Biochemist: The target is hemoglobin from Methylophilaceae.

Target sequence: MKARWLWLSLLLCITACKTTHTQDASLYSRIGGKEVLYKISAQTLDIVATNPATKRSFDGIKMPALKQSLADFLCVKTGGDCVYEGETMKNSHADLHITTAEFELMVQALRDTLDANHIGTREKNELLKILAPMKRDVVAK

Starting minibinder: DDEEEVERKRRRFRRILRRLVREGKLSPLIAFLALYFNFGPALEAIEAEKRRGLNGAAARARRRRLMRRALRAALDIFPDDDEELRELKRAV

Folding the sequences together gives this model.
């Protein structure tokens, strides 16, 4: 009979742990909003644009426009008040033959940039999880 | 029809980028980033609207504006040294 009391106590703890799910700040807000996202985007692209393995890909590219495109993309993906809001969508560009190595170098540059800007581990991991579908589009070649 | 016209321009843009990649004038990485960063969110928004049944004239006009803006932003990434890109920029 003692075990039944333990189970009843466990059930009460489960119901008592029902916390109010406050609508916490979006990932966008927790990262630092538009200004921080632009800084992260610009620094990420500067890393890959100067890395000997990828820098040739950026020859002749108007970097301010590309940096803004990445910043706007991250604004949408992190739930910012941006022009485009939506759920995940399949972006089918597999016909462009992107190498996995190039994609992974960009992802690593993003990781390093998030760390350099003191973005918390939780926020970093949340962002990388949101961006994981991009890898599937590349890998599923 | 206006939405179809912008979609035809998006397909033309993709064909131009594939040509530039084949000719060795453009990295596949940059082509992917330009398309993915600018059109990904717009296509997501359009698909979400269609799932909600939002297909009236106002919704179609908004989708056209979203896609035109995405196309302009993507085109702004590239230099003006390719004739087909210049022609498309003028048409958008």
């Amino acid at each position: 009979m003692k075990a039944r009391w333990l189970w009843l106590s466990l059930l009460l703890c489960i119901t008592a742990c029902k916390t109010t799910h406050t609508q916490d700040a979006s990932l966008y807000s927790r990262i630092g909003g538009k200004e921080v996202l632009y800084k992260i985007s610009a620094q990420t692209l500067d890393i890959v644009a100067t890395n000997p393995a990828t820098k040739r890909s950026f020859d002749g590219i108007k970097m301010p426009a590309l940096k803004q495109s990445l910043a706007d993309f991250l604004c949408v993906k992190t739930g910012g008040d941006c022009v485009y809001e939506g759920e995940t969508m399949k972006n089918s560009h597999a016909d462009l033959h992107i190498t996995t190595a190039e994609f992974e170098l960009m992802v690593q540059a993003l990781r390093d940039t998030l760390d350099a800007n003191h973005i918390g581990t939780r926020e970093k991991n949340e962002l990388l999880k949101i961006l994981a579908p991009m890898k599937r589009d590349v890998v599923a070649k | 029809d206006d939405e179809e016209e912008v979609e035809r321009k998006r397909r033309r843009f993709r064909r131009i980028l594939r040509r530039l990649v084949r000719e060795g004038k453009l990295s596949p990485l940059i082509a992917f980033l330009a398309l993915y960063f600018n059109f990904g969110p717009a296509l997501e928004a359009i698909e979400a609207e269609k799932r909600r049944g939002l297909n009236g004239a106002a919704a179609r006009a908004r989708r056209r504006r979203l896609m035109r803006r995405a196309l302009r932003a993507a085109l702004d990434i590239f230099p003006d040294d390719d004739e087909e890109l210049r022609e498309l920029k003028r048409a958008v």

Structural biologist: All the structures and outcomes we discuss are computed predictions, not laboratory measurements.

Biochemist: What does F32Y+P41L+D80A do to the binder?

Structural biologist: F32 rests against the target's H93, I98 and V138, P41 against its F73, V76 and Y84, and D80 grazes its K62. The variant ranks far worse, with no reliable placement on the target. The added hydroxyl or bulkier leucine may disrupt a close fit, but their effects can't be separated.

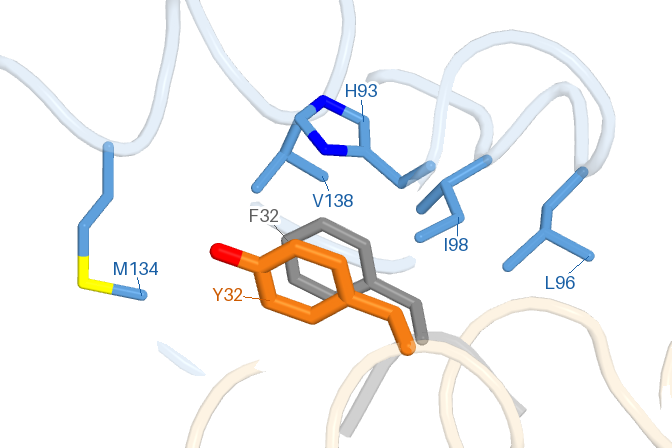
F32Y near target H93, I98 and V138, with the old side chain gray, the new one orange and target residues blue. Each close-up shows one of several predicted models, with close polar atoms joined by dashes; a bond that most other predictions lack is treated as absent in the text.

Biochemist: And F37L, in helix 2?

Structural biologist: F37 contacts target S69, L70, F73 and M106. Computed binding goes up, making this the best design so far. Leucine keeps those partners except M106, so a smaller hydrophobic side chain may fit this patch more comfortably.

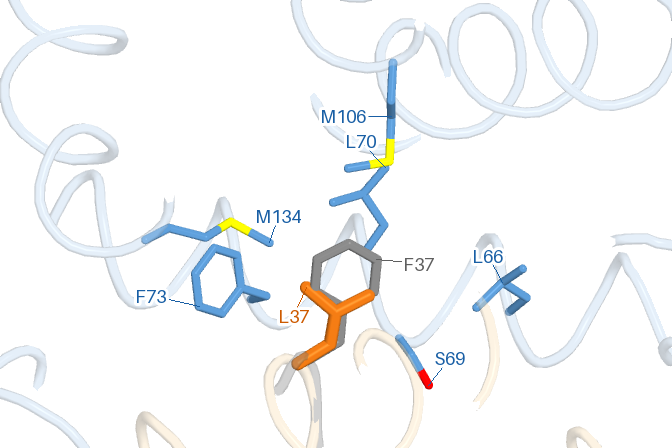
F37L beside target S69, L70, F73 and M106.

Biochemist: Building on that, what about I30K+D80E?

Structural biologist: I30 lies against target S57, F58 and I61, while D80 is at the fringe near target K62. The pair is predicted to be very harmful. No convincing complex forms, plausibly because lysine brings a charge into a largely nonpolar patch.

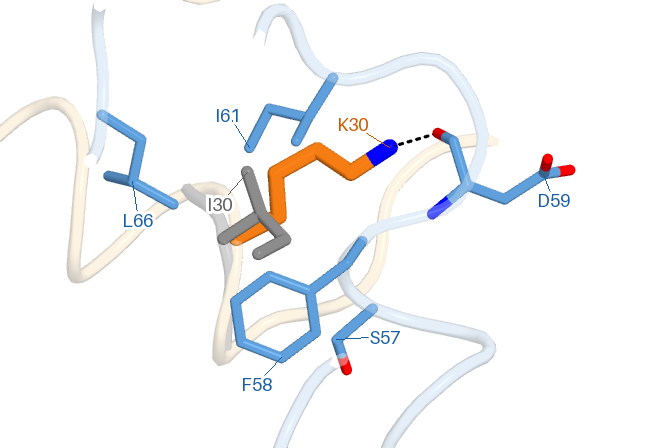
I30K beside target S57, F58 and I61.

Biochemist: How does L37M+I77Q fare?

Structural biologist: L37 meets target S69, L70 and F73. I77, in helix 3, touches target A65 and L66 and shares a backbone hydrogen bond with target K62. Computed binding goes down sharply, leaving the docking uncertain. Polar glutamine may suit that surface poorly, though flexible methionine could contribute.

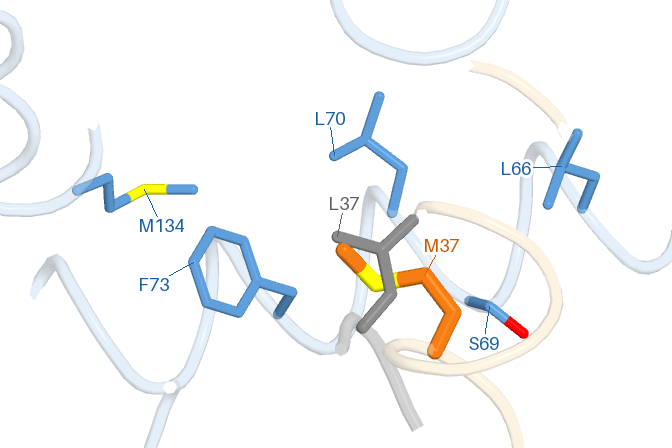
L37M among target S69, L70 and F73.

Biochemist: What happens with F32W?

Structural biologist: In the best design so far, F32 sits against target I98, M134 and V138. The replacement is expected to hurt. Tryptophan keeps those partners, but binder L29 displaces P28 as a contact for target I98, and binder Y36 loses its packing against target D137. The larger ring may crowd its neighbors.

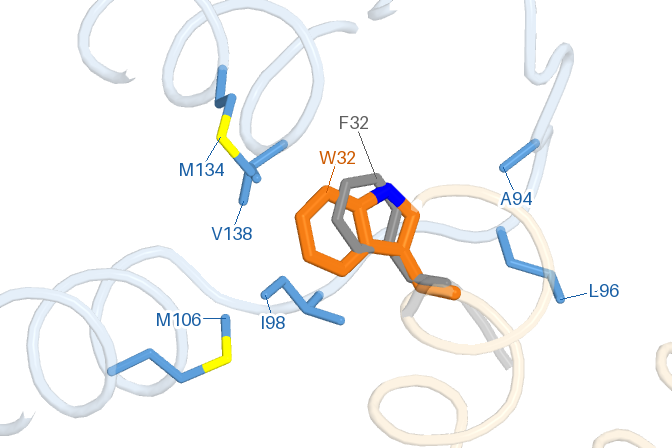
F32W against target I98, M134 and V138.

Biochemist: What about R18Q, in helix 1?

Structural biologist: R18 forms a salt bridge with target D95. The replacement is predicted to be harmless, but brings no gain and isn't kept. Glutamine only skims target A94, D95 and L96, and binder L29 loses target F58. The salt bridge appears dispensable.

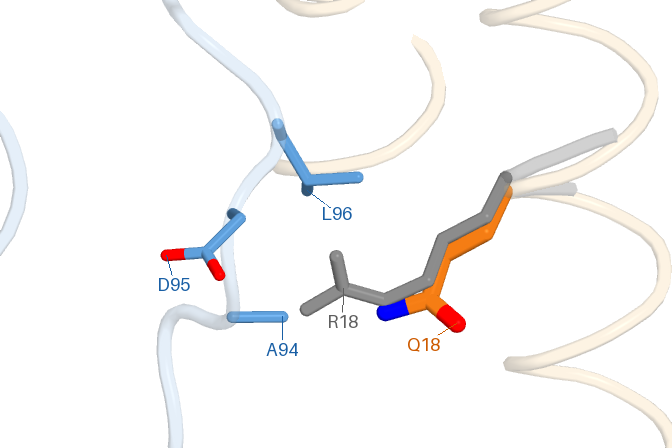
R18Q near target A94, D95 and L96.

Biochemist: And L66I+D76A, both in helix 3?

Structural biologist: L66 leans on target Y84, and D76 brushes target K62 and A65. This variant ranks better and becomes the best design so far. Both positions keep their contacts, while binder A45 now reaches Y84 too. Snugger packing around that tyrosine may be the reason, but neither replacement can take sole credit.

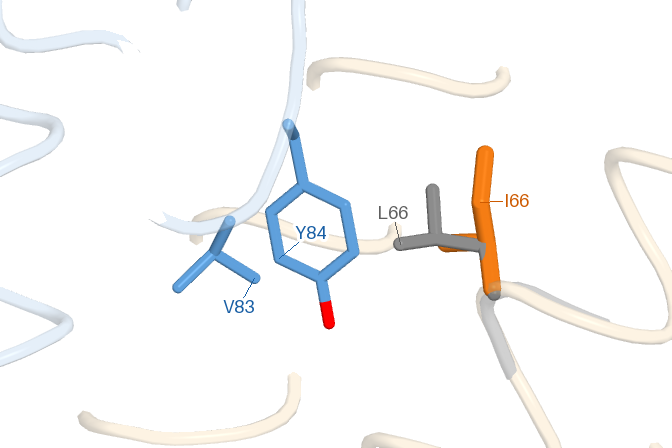
L66I beside target V83 and Y84.

Biochemist: What comes of R18L+A31I?

Structural biologist: Here R18 lightly touches target D95 and L96, and A31 just reaches that same leucine. Computed binding goes down. I31 makes fuller contact with L96, L18 grazes it, and binder D80 gains a salt bridge to target K62, but binder Y36 loses target N91. These contacts don't clearly explain the decline.

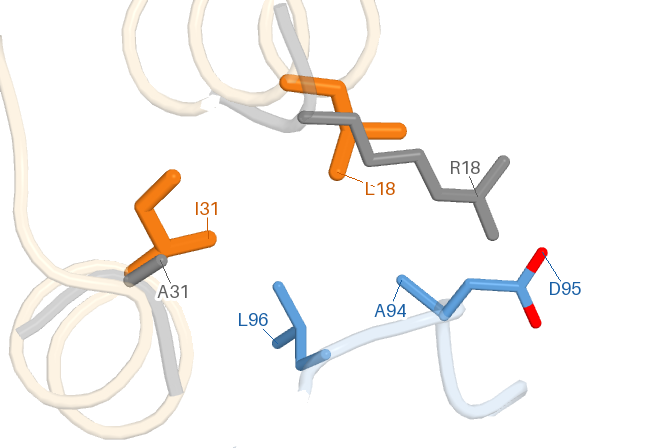
R18L+A31I near target D95 and L96.

Biochemist: How about L35Q+Y36I+F78V?

Structural biologist: L35 skims target L96, and F78, in a loop, rests on target I61. Y36 contacts target F73, N91, M134 and D137, hydrogen bonding to the last. The combination is predicted to be helpful and is carried forward. I36 meets target S92 and M134, Q35 still skims L96, and V78 grazes target K62, which gains a salt bridge with binder D80. Contacts with target S57 and G60 are lost. Smaller side chains may let the binder settle better, though the contacts give no clear explanation.

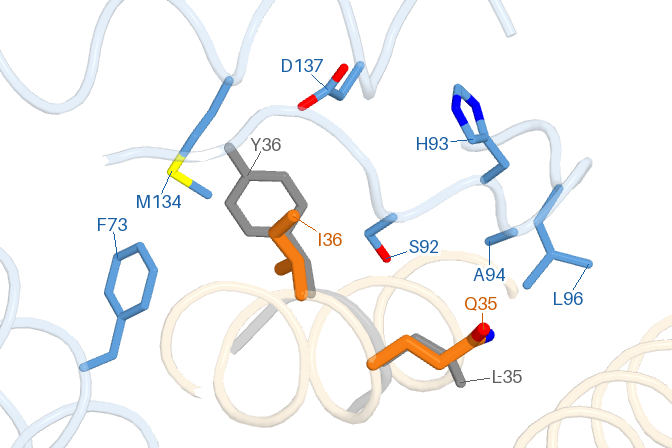
L35Q+Y36I with target S92, L96, M134 and D137.

Biochemist: What does G40E do?

Structural biologist: G40, in helix 2, has no consistent target partner. The variant ranks worse. Glutamate forms a salt bridge with target K77 and binder L33 reaches target L66, but binder F32 and I36 both lose target M134. That hydrophobic packing is probably worth more than the new charge pair.

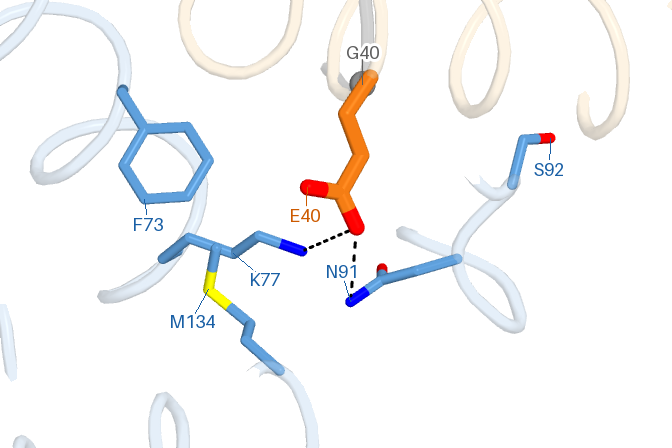
G40E near target F73, K77 and M134.

Biochemist: And F32W+I36V?

Structural biologist: F32 now touches target I98, M134, D137 and V138, and I36 touches target S92 and M134. Computed binding is about level, so neither is kept. Tryptophan contacts target I98, F103 and M134, while valine only brushes target F73 and M134. Binder L29 and L33 gain target M106 and L66, respectively, so gains and losses may cancel.

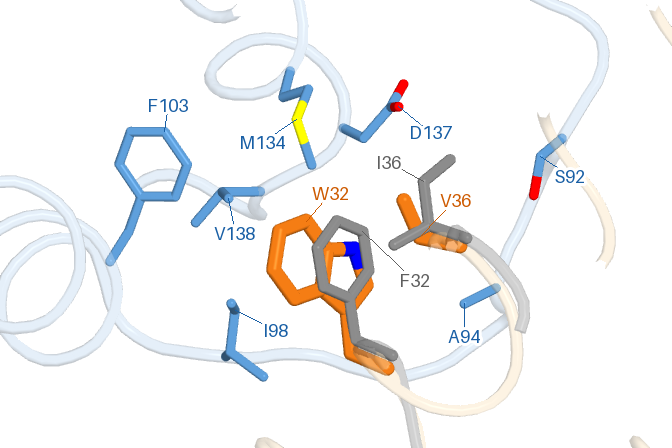
F32W+I36V among target S92, I98, F103 and M134.

Biochemist: What about Q35E+I77L?

Structural biologist: Q35 has only a glancing contact with target L96, while I77 holds target A65, L66 and the K62 backbone. The pair is expected to hurt badly, and no dependable binding arrangement emerges. Position 77 may need isoleucine's particular shape, or the new charge at 35 may be unwelcome.

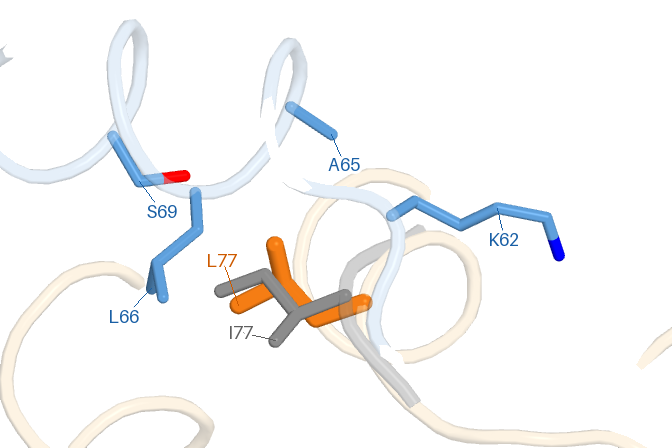
I77L beside target K62, A65 and L66.

Biochemist: How does P28A+I30N+A73S compare?

Structural biologist: P28 lies against target H97 and I98, I30 against target F58 and I61, and A73 grazes target S69. It ranks far worse. A28 has no lasting contact, and binder F32 and I36 lose target M134. N30 keeps its neighbors and hydrogen bonds to the target's S57 backbone, but that may not repay burying a polar group and losing the proline's packing.

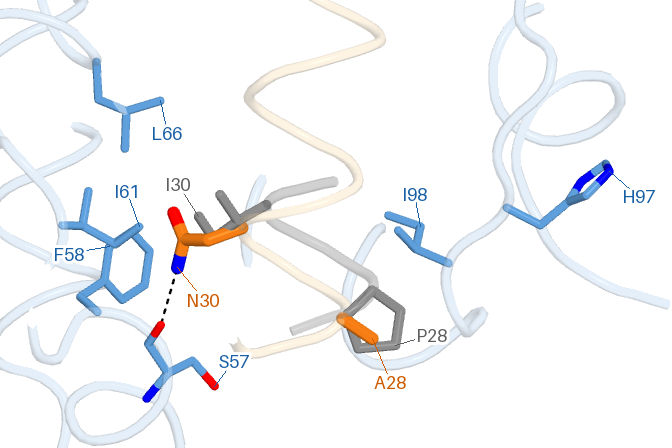
P28A+I30N near target S57, F58, I61, H97 and I98.

Biochemist: What does F32W do alone, now that binder position 36 is isoleucine?

Structural biologist: F32 starts against target I98, M134, D137 and V138. The replacement is predicted to be harmless, with no advantage, and isn't adopted. Tryptophan trades V138 for target F103 and M106 and hydrogen bonds to D137. Removing the binder's bulky Y36 may have made room, yet extra contacts don't guarantee improvement.

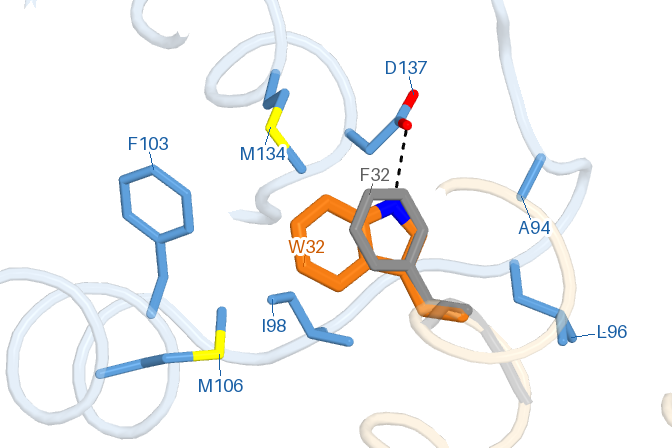
F32W with target I98, F103, M106, M134 and D137.

Biochemist: And R10H+L33E+A45H?

Structural biologist: R10 has no regular partner, L33 touches target M106, and A45 touches target Y84. Computed binding goes down steeply, and the binder can't be placed with confidence. Burying glutamate against methionine could be costly, as could squeezing histidine in beside the tyrosine.

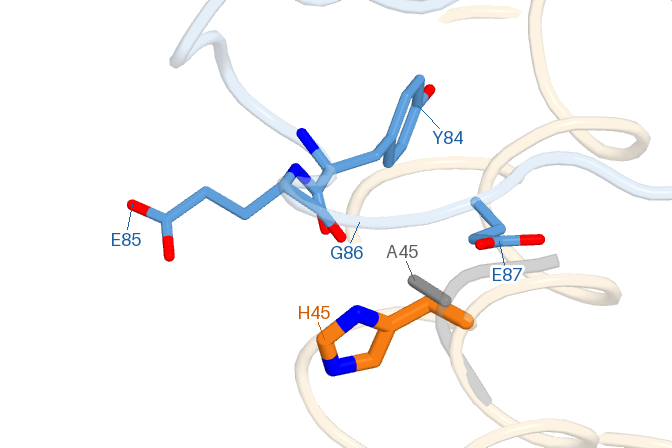
A45H near target Y84, E85 and E87.

Biochemist: What happens with L29M+F32R+R69V?

Structural biologist: L29 contacts target F58 and I98, and F32 occupies the target's I98, M134 and V138 patch. R69 lies along target V83 and Y84, forming a salt bridge with target D72. The variant is predicted to be very harmful. R32 turns toward target L96, H97 and I98, M29 meets target S57, F58 and E102, and V69 merely grazes Y84. Binder I36 also loses M134. Uncovering that methionine and losing R69's contacts may both matter.

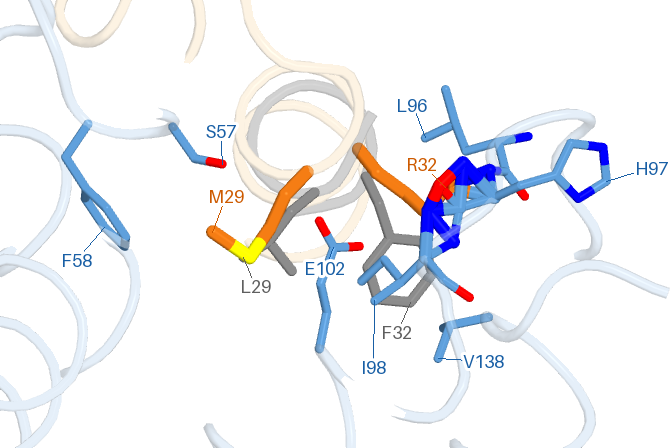
L29M+F32R among target F58, L96, H97, I98 and E102.

Biochemist: How about R18E+I36V+A70E?

Structural biologist: R18 rests on target L96, I36 on target S92 and M134, and A70 skims target Y84. This ranks far worse. The binder shifts, E18 loses contact, V36 and E70 touch only lightly, and binder R69 leaves target D72 and V83. Since I36V is tolerated alongside F32W, the glutamates are likelier causes, perhaps through repulsion from target acids.

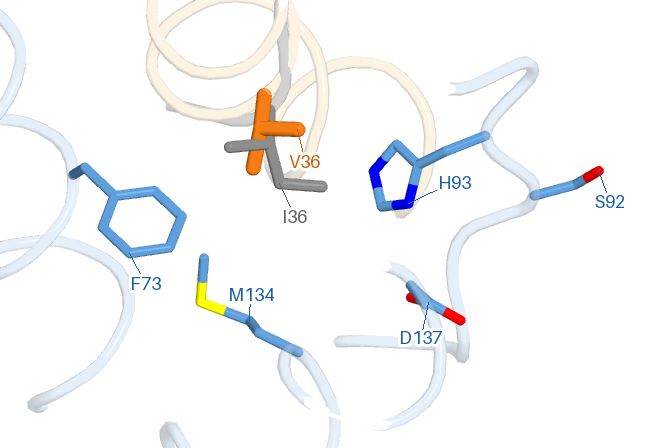
I36V near target F73, S92 and M134.

Biochemist: And F32W+E84D?

Structural biologist: F32 again contacts target I98, M134, D137 and V138, while E84, in helix 4, has no stable partner. Computed binding is essentially unchanged, and the pair isn't kept. Tryptophan swaps V138 for target F103 and hydrogen bonds to D137. Binder L33 gains target L66, but binder R69 loses its salt bridge to target D72, possibly an even trade.

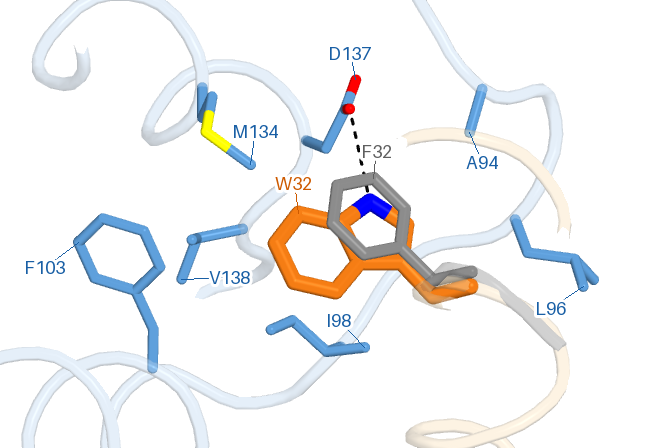
F32W beside target I98, F103, M134 and D137.

Biochemist: Which design is best overall?

Structural biologist: The one carrying L35Q+Y36I+F37L+L66I+D76A+F78V. It ranks far better than the start, and its interface is confidently predicted.

Final sequence: DDEEEVERKRRRFRRILRRLVREGKLSPLIAFLAQILNFGPALEAIEAEKRRGLNGAAARARRRRIMRRALRAALAIVPDDDEELRELKRAV

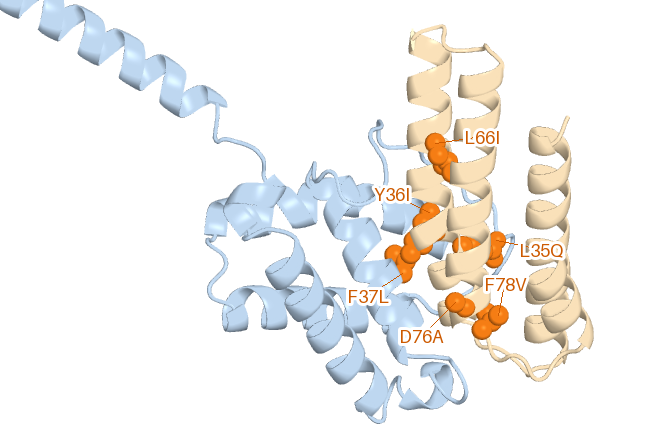
The whole final complex, with the target pale blue, the binder pale orange and side chains that differ from the start as orange spheres.

Biochemist: So what does this target want from a binder?

Structural biologist: The predictions favor a hydrophobic face on helix 2, with side chains sized to fit. Leucine is preferred to phenylalanine at 37, against target L70 and F73. An aromatic ring at 32 and isoleucine at 36 cover target M134, with tryptophan at 32 offering no advantage over phenylalanine. Binder P28, L29, I30 and L33 extend that face across target I98, F58, I61 and M106.

Binder P41, A42, A45 and I66 supply nonpolar packing around target Y84, joined by R69, which also pairs with target D72. Binder I77 holds target A65 and L66.

The predictions argue against charged or polar replacements at 30, 32 and 33, larger residues at 41 and 45, and replacing I77, although that evidence comes from combined replacements. They also give no reason to trade packing on target M134 for an extra salt bridge or hydrogen bond.